Side-chain substitutions in an antibody Fv modelled against a Chloroflexota NUDIX domain protein

The target was a NUDIX domain-containing protein from Chloroflexota: MKRLPCASIVIENSKKELLLLLRDDKPDIPCPNHWSLVGGAVEEGETPEEAAHRELFEEIGLKMALAFWKKYDRPYPQAIVEQYIYIGKVNVEKPNILLGEGQDFRFFRAEEIKSLKIGFGFDDLLSEYLYS

The starting antibody Fv was: VH: EVQLVESGGGLVQPGKSLKLSCEASGFTSYLDVMHWVRQAPGRGLESVAYIIDYTGTTKYADAVKGRFTVSRDNAKNLLFLQMNILKSEDTAMYYCARTYEELEYWGQGTMVTVSS VL: DIQMTQSPSSLPASLGDRVTINCQASQDIDKELNWYQQKPGKAPKLLIYYTDKLYDGVPSRFSGSGSGRDSSFTISSLESEDIGSYYCQQIYGDLDTFGPGTKLEIK

Binder residues are prefixed H: (heavy) or L: (light) and numbered sequentially along each chain; unprefixed residues are the target's. The site comprised the N-terminus (M1, K2, L4), nearby A41, the D28–P30 loop, F120 and the P75–Q78 stretch. All structures and binding effects described here were predicted by computation, not measured. Each step modified the parent, the best design up to that point.

Step 1 combined H:T99→N, L:Q89→N and L:I91→Y, all at residues touching Q78, L:Q89 through a hydrogen bond. Predicted binding was about the same, and the parent stayed. Both asparagines kept their predecessors' contacts, and the tyrosine hydrogen-bonded to the Y76 backbone. That gain may have been offset by the loss of other bonds to Q78 and of the L:D96 salt bridge to K2.

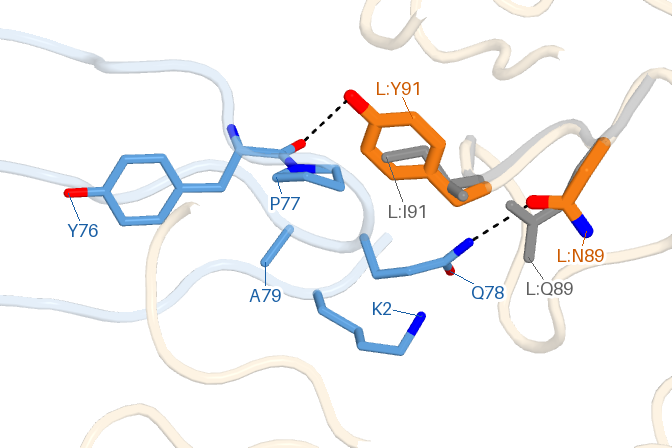
L:I91→Y and L:Q89→N beside Y76, P77 and Q78, with old side chains gray, new ones orange and target residues blue. These views use one predicted model apiece and draw its polar contacts as dashes; the text counts only contacts that most of the models share.

Step 2 introduced H:G26→L, H:E101→L and L:I91→T. The glycine had grazed D28, the glutamate lay against P30, Y76 and F120, and the isoleucine met Q78. The result was expected to be a stronger binder and became the parent. H:L101 kept the same neighbours, whereas the other new residues made little contact. Leucine plausibly suited those nonpolar rings better than a carboxylate, although its contribution was not isolated.

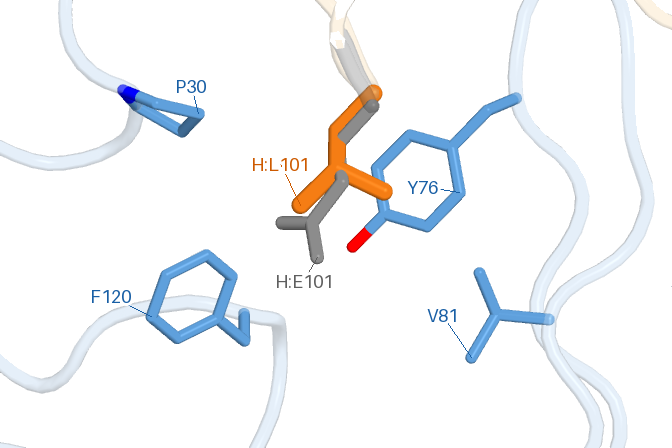
H:E101→L with P30, Y76 and F120.

In step 3, H:L101→K altered that ring-facing position, while H:F27→K and H:E104→H replaced residues only skimming D28 and P77/Q78, respectively. The set was predicted to weaken binding and was dropped. H:K101 retained the ring contacts and reached V81, but placing a charge in such nonpolar surroundings was probably costly.

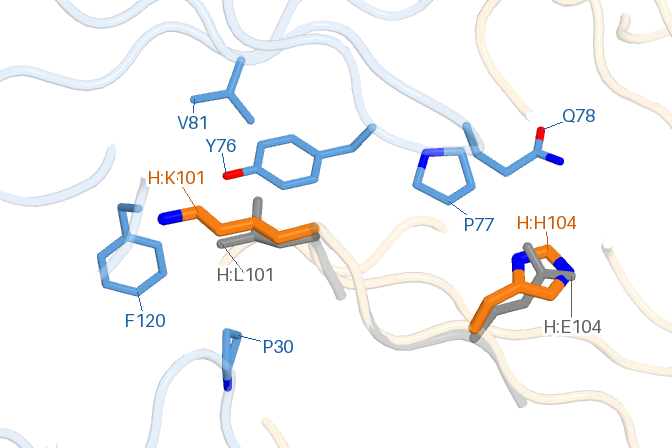
H:L101→K and H:E104→H with P30, Y76, Q78 and F120.

Step 4 made H:V33→Y, next to K2, and L:E32→Y, next to M1 and I80. This variant was expected to be a weaker binder and was discarded. Both tyrosines preserved the old contacts and H:Y33 added L4 and A79, while L:Y92 stopped resting against M1. Crowding near the N-terminus was one possible cause.

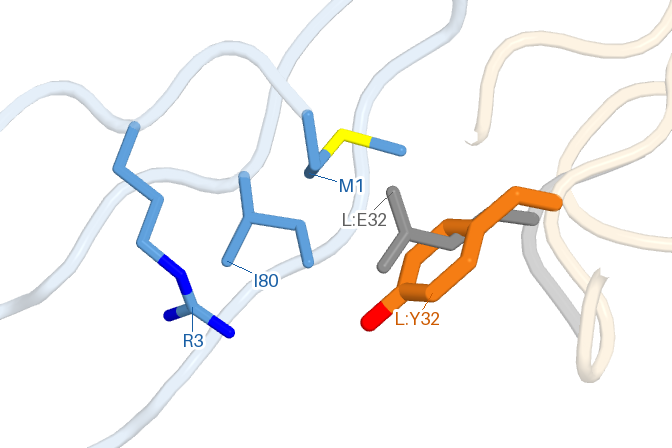
L:E32→Y with M1, R3 and I80.

Step 5 joined H:Y100→I, at a P30 contact, and L:K53→R, at a P75 contact, with H:L101→G among the rings. The combination was predicted to be harmful and was not kept. The isoleucine and arginine still met their prolines, but glycine gave up P30 and F120, and H:E102 and H:L103 also left P30. Removing the leucine side chain probably loosened this part of CDR-H3.

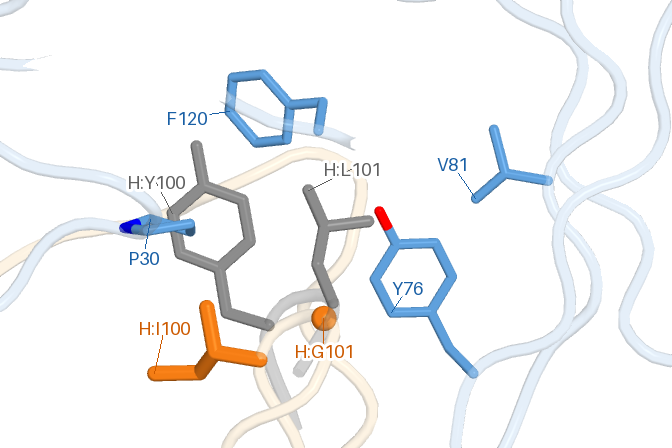
H:L101→G and H:Y100→I with P30, Y76 and F120.

Step 6 paired H:E104→Q, at the edge of P77 and Q78, with L:Y50→W, where tyrosine lay against P75. The pair was predicted to be harmless but no improvement, so the parent remained. Tryptophan extended to I80 as L:E32 withdrew from it, apparently an even trade.

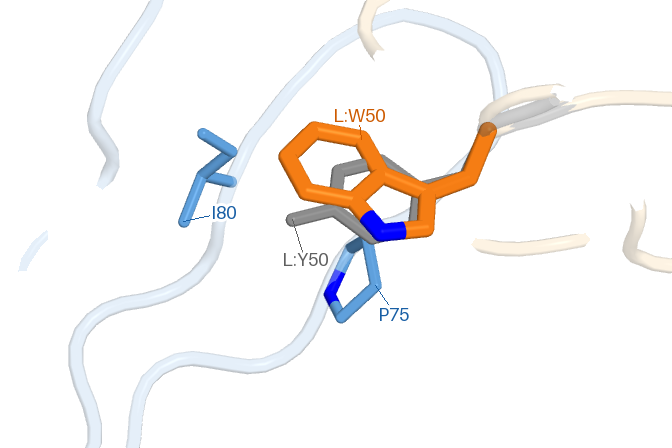
L:Y50→W with P75 and I80.

Step 7 comprised H:Y30→R and H:M34→L, neither previously in stable contact, and H:Y54→N, which replaced a ring touching L4. These substitutions were predicted to strengthen binding, and all were carried forward. H:R30 formed a salt bridge with E43 and H:N54 hydrogen-bonded to the V42 backbone, while H:L34 stayed clear of the target. Matching the charge and backbone of this loop was the likely benefit, though the shares could not be separated.

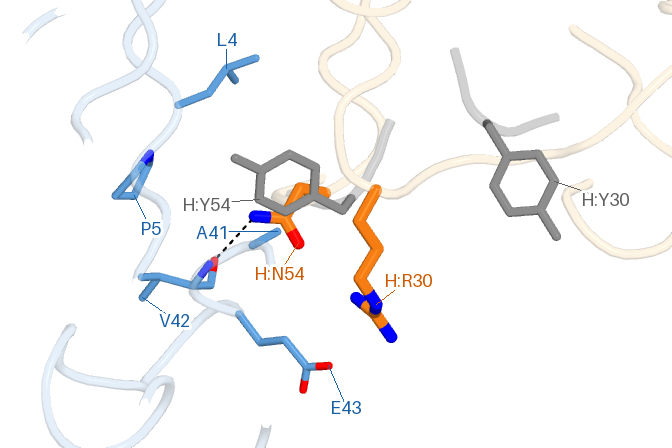
H:Y54→N and H:Y30→R with L4, V42 and E43.

In step 8, H:T28→I changed a residue by then out of steady contact, and H:E104→G removed a side chain brushing P77 and Q78. No real change in binding was predicted, and neither was adopted. Neither new residue engaged the target, suggesting that both positions were peripheral.

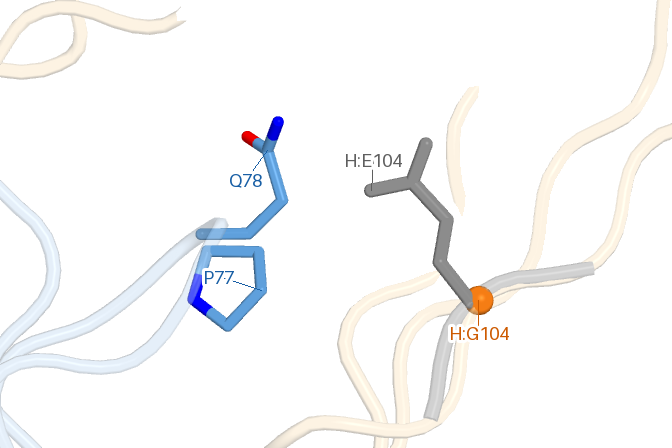
H:E104→G with P77 and Q78.

Step 9 tested H:L26→D, then without a stable partner, H:L101→P at the P30/Y76/F120 patch, and L:Y49→F against Y76 and P77. A weaker binder was expected, and the parent was retained. Phenylalanine reproduced the tyrosine's contacts, but proline held only Y76, and H:E102 and H:L103 lost contacts with the D28–P30 loop. Though nonpolar, proline was probably too short or too rigid.

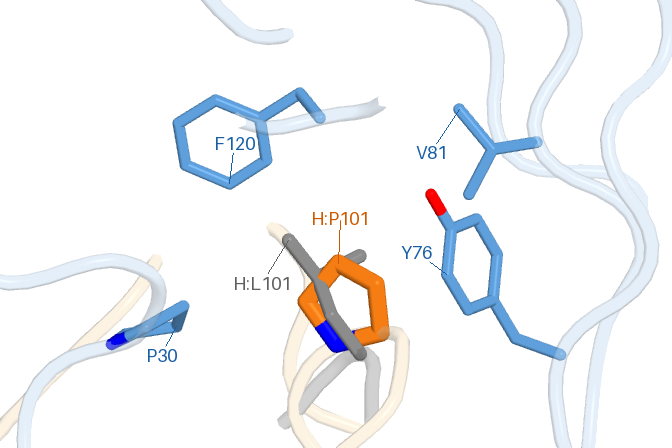
H:L101→P with P30, Y76 and F120.

Step 10 brought together H:L31→F, where leucine touched L4, C6 and A41, H:Y50→R, where tyrosine touched K2, and H:L101→G at the rings. Together they were predicted to weaken binding and were set aside. Phenylalanine disengaged, arginine put a positive charge beside K2, and glycine again gave up most of its patch. Poor fit, repulsion and lost packing could each have contributed.

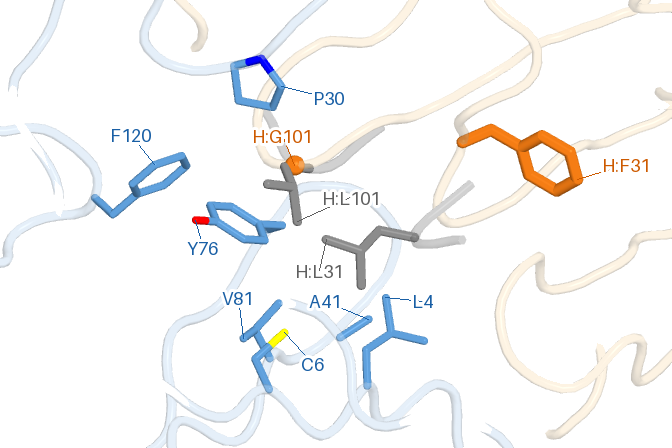
H:L101→G and H:L31→F with L4, C6, P30, A41, Y76 and F120.

Step 11 restored the original glutamate with H:L101→E, alongside L:T91→V, marginally near M1, P77 and Q78, and L:Y92→E, whose tyrosine had both backbone and packing contacts with M1. The predicted effect was harmful, so the parent stood. H:E101 formed a salt bridge with R74 but lost F120. L:V91 met M1 and L:E92 kept its backbone bond, while that of L:G93 disappeared. The new ion pair seemingly could not repay these losses.

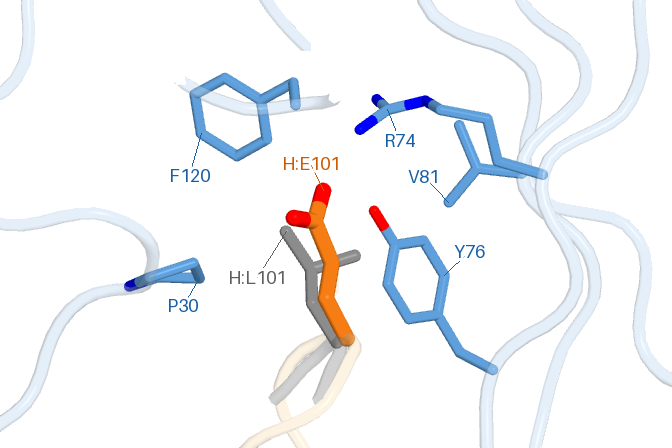
H:L101→E with P30, R74, Y76 and F120.

In step 12, H:L101→E accompanied H:N54→S, at the V42 hydrogen bond, and H:L103→N, where leucine lay along D28, I29 and P30. This design was expected to be a much weaker binder and was rejected. Serine lost the bond, glutamate lost P30, and asparagine only skirted that proline. Making both leucines polar probably removed much of the hydrophobic grip of CDR-H3.

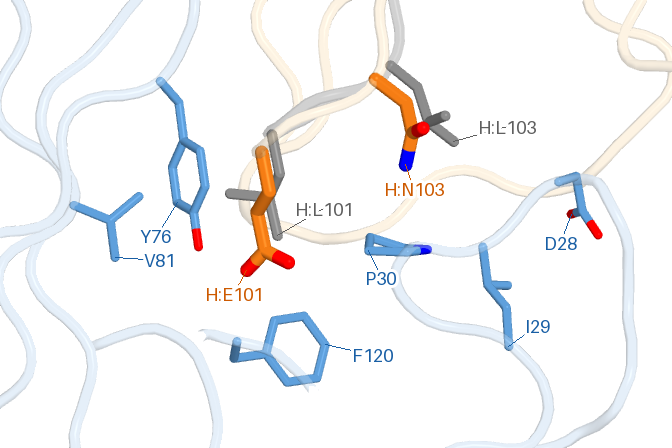
H:L101→E and H:L103→N with D28, I29, P30, Y76 and F120.

Step 13 made H:V33→I beside K2 and H:T58→I away from the interface. The substitutions were predicted to be roughly neutral and were not carried forward. H:I33 reached Q78 as well as K2, so the slightly larger side chain seemed to fit without evident benefit.

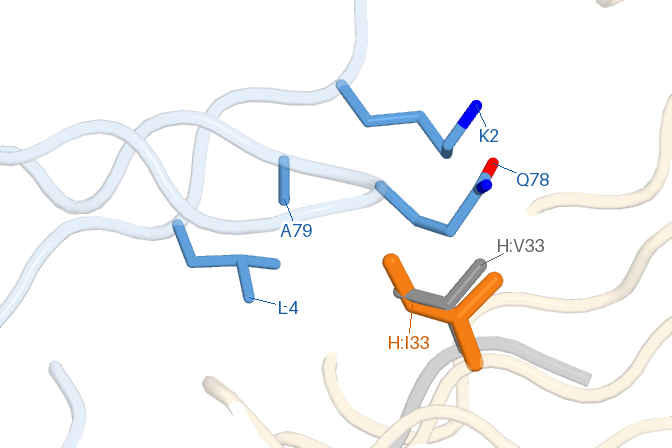
H:V33→I with K2, L4 and Q78.

Step 14 altered polar contacts with H:R30→K at the E43 salt bridge, H:N54→V at the V42 backbone and L:N34→Y at the P77 backbone. Binding was predicted to weaken, leaving the parent in place. Lysine preserved the bridge, and tyrosine bonded to the backbone of Y76 and Q78 instead. Valine, whose side chain cannot hydrogen-bond, lost the link to V42, a plausible cost, although the bulk of L:Y34 may also have mattered.

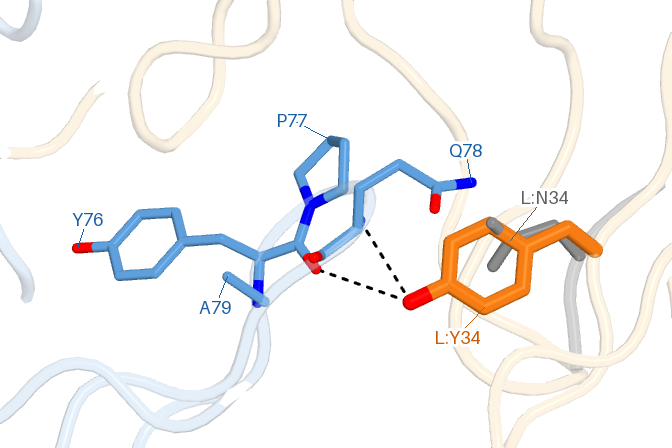
L:N34→Y with Y76, P77 and Q78.

Step 15 revisited H:V33→I, at the K2 contact, with H:D53→V, at a residue lacking any steady target partner. The pair was predicted to be helpful and gave the new parent. H:I33 still touched K2, H:V53 remained out of contact, and H:L26 settled against D28. Step 13 hinted that the valine mattered more, perhaps indirectly, but the contacts did not explain the gain.

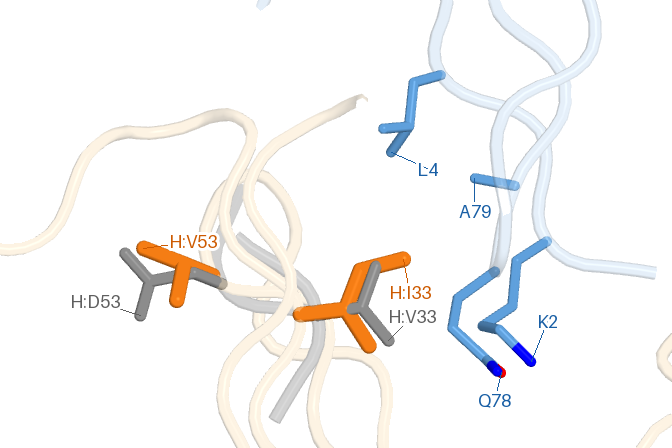
H:V33→I and H:D53→V with K2, L4 and Q78.

Step 16 combined H:Y105→D, where tyrosine hydrogen-bonded to D28, L:Y49→W against Y76 and P77, and L:D94→V on the fringe of M1. The variant was expected to bind about as well as the parent, which was kept. Tryptophan maintained the packing, while the bond and other contacts to D28 vanished, suggesting that they contributed little.

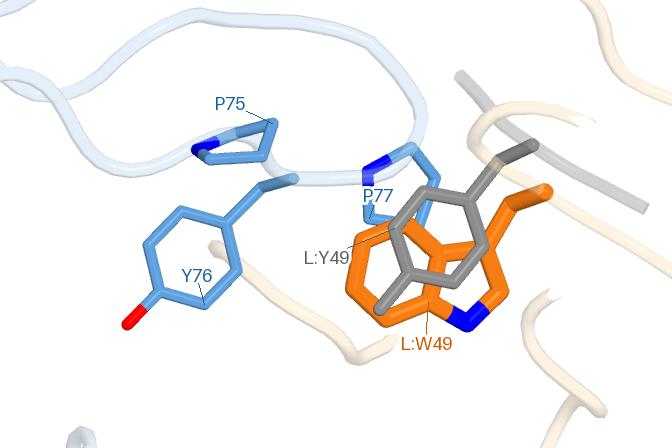
L:Y49→W with P75, Y76 and P77.

Step 17 applied H:E102→L, which faced P30 and Y76, H:L103→Y, which lined D28–P30, and L:Y92→R at M1. These were predicted to weaken binding greatly and were abandoned. Arginine kept the M1 contacts, but H:Y103 shifted to C31 and F120, and positions H:101 to H:103 all lost P30. The larger ring may have displaced CDR-H3 from that proline.

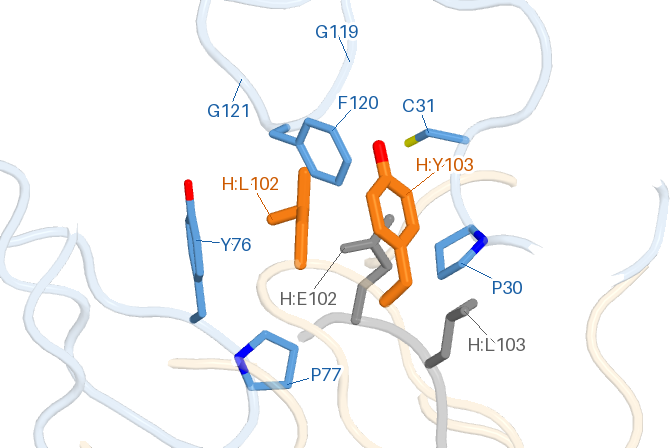
H:E102→L and H:L103→Y with P30, C31, Y76 and F120.

The best design was the product of step 15 and was expected to be a far stronger binder than the start, with a confidently modelled interface. It carried H:G26→L, H:Y30→R, H:V33→I, H:M34→L, H:D53→V, H:Y54→N, H:E101→L and L:I91→T.

Its sequence was: VH: EVQLVESGGGLVQPGKSLKLSCEASLFTSRLDILHWVRQAPGRGLESVAYIIVNTGTTKYADAVKGRFTVSRDNAKNLLFLQMNILKSEDTAMYYCARTYLELEYWGQGTMVTVSS VL: DIQMTQSPSSLPASLGDRVTINCQASQDIDKELNWYQQKPGKAPKLLIYYTDKLYDGVPSRFSGSGSGRDSSFTISSLESEDIGSYYCQQTYGDLDTFGPGTKLEIK

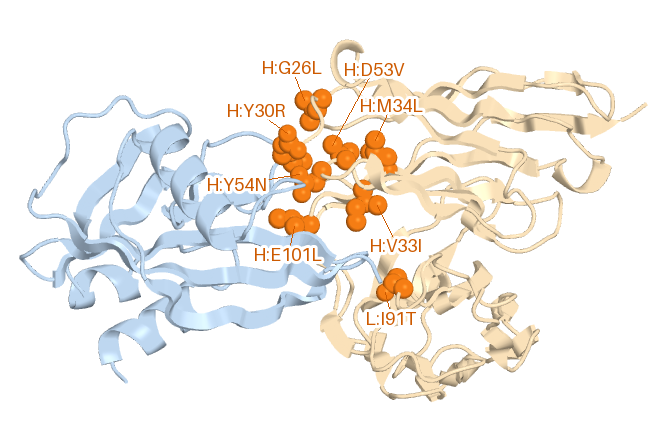
The final complex, with the target pale blue, the binder pale orange and side chains differing from the start as orange spheres.

Although substitutions were always made in groups, the predictions most consistently favored leucine at H:101 against P30, Y76 and F120, and at H:103 along I29 and P30. They also favored a positive residue at H:30 facing E43, asparagine at H:54 for the V42 backbone, and leucine at H:31 against L4, C6 and A41. The light chain contributed aromatics at L:49 and L:50 over P75–P77, hydrogen bonds from L:N34, L:Y36 and L:Q89 to P77 and Q78, backbone pairing with M1, and the L:D96 salt bridge to K2.

The predictions disfavored designs with charge, glycine or proline at H:101, a polar or bulky residue at H:103, serine or valine at H:54, a positive charge beside K2, or paired tyrosines at H:33 and L:32. Additional contacts alone were no guarantee of stronger predicted binding; the surface appeared to reward well-sized nonpolar side chains on its rings and matched polar partners around them.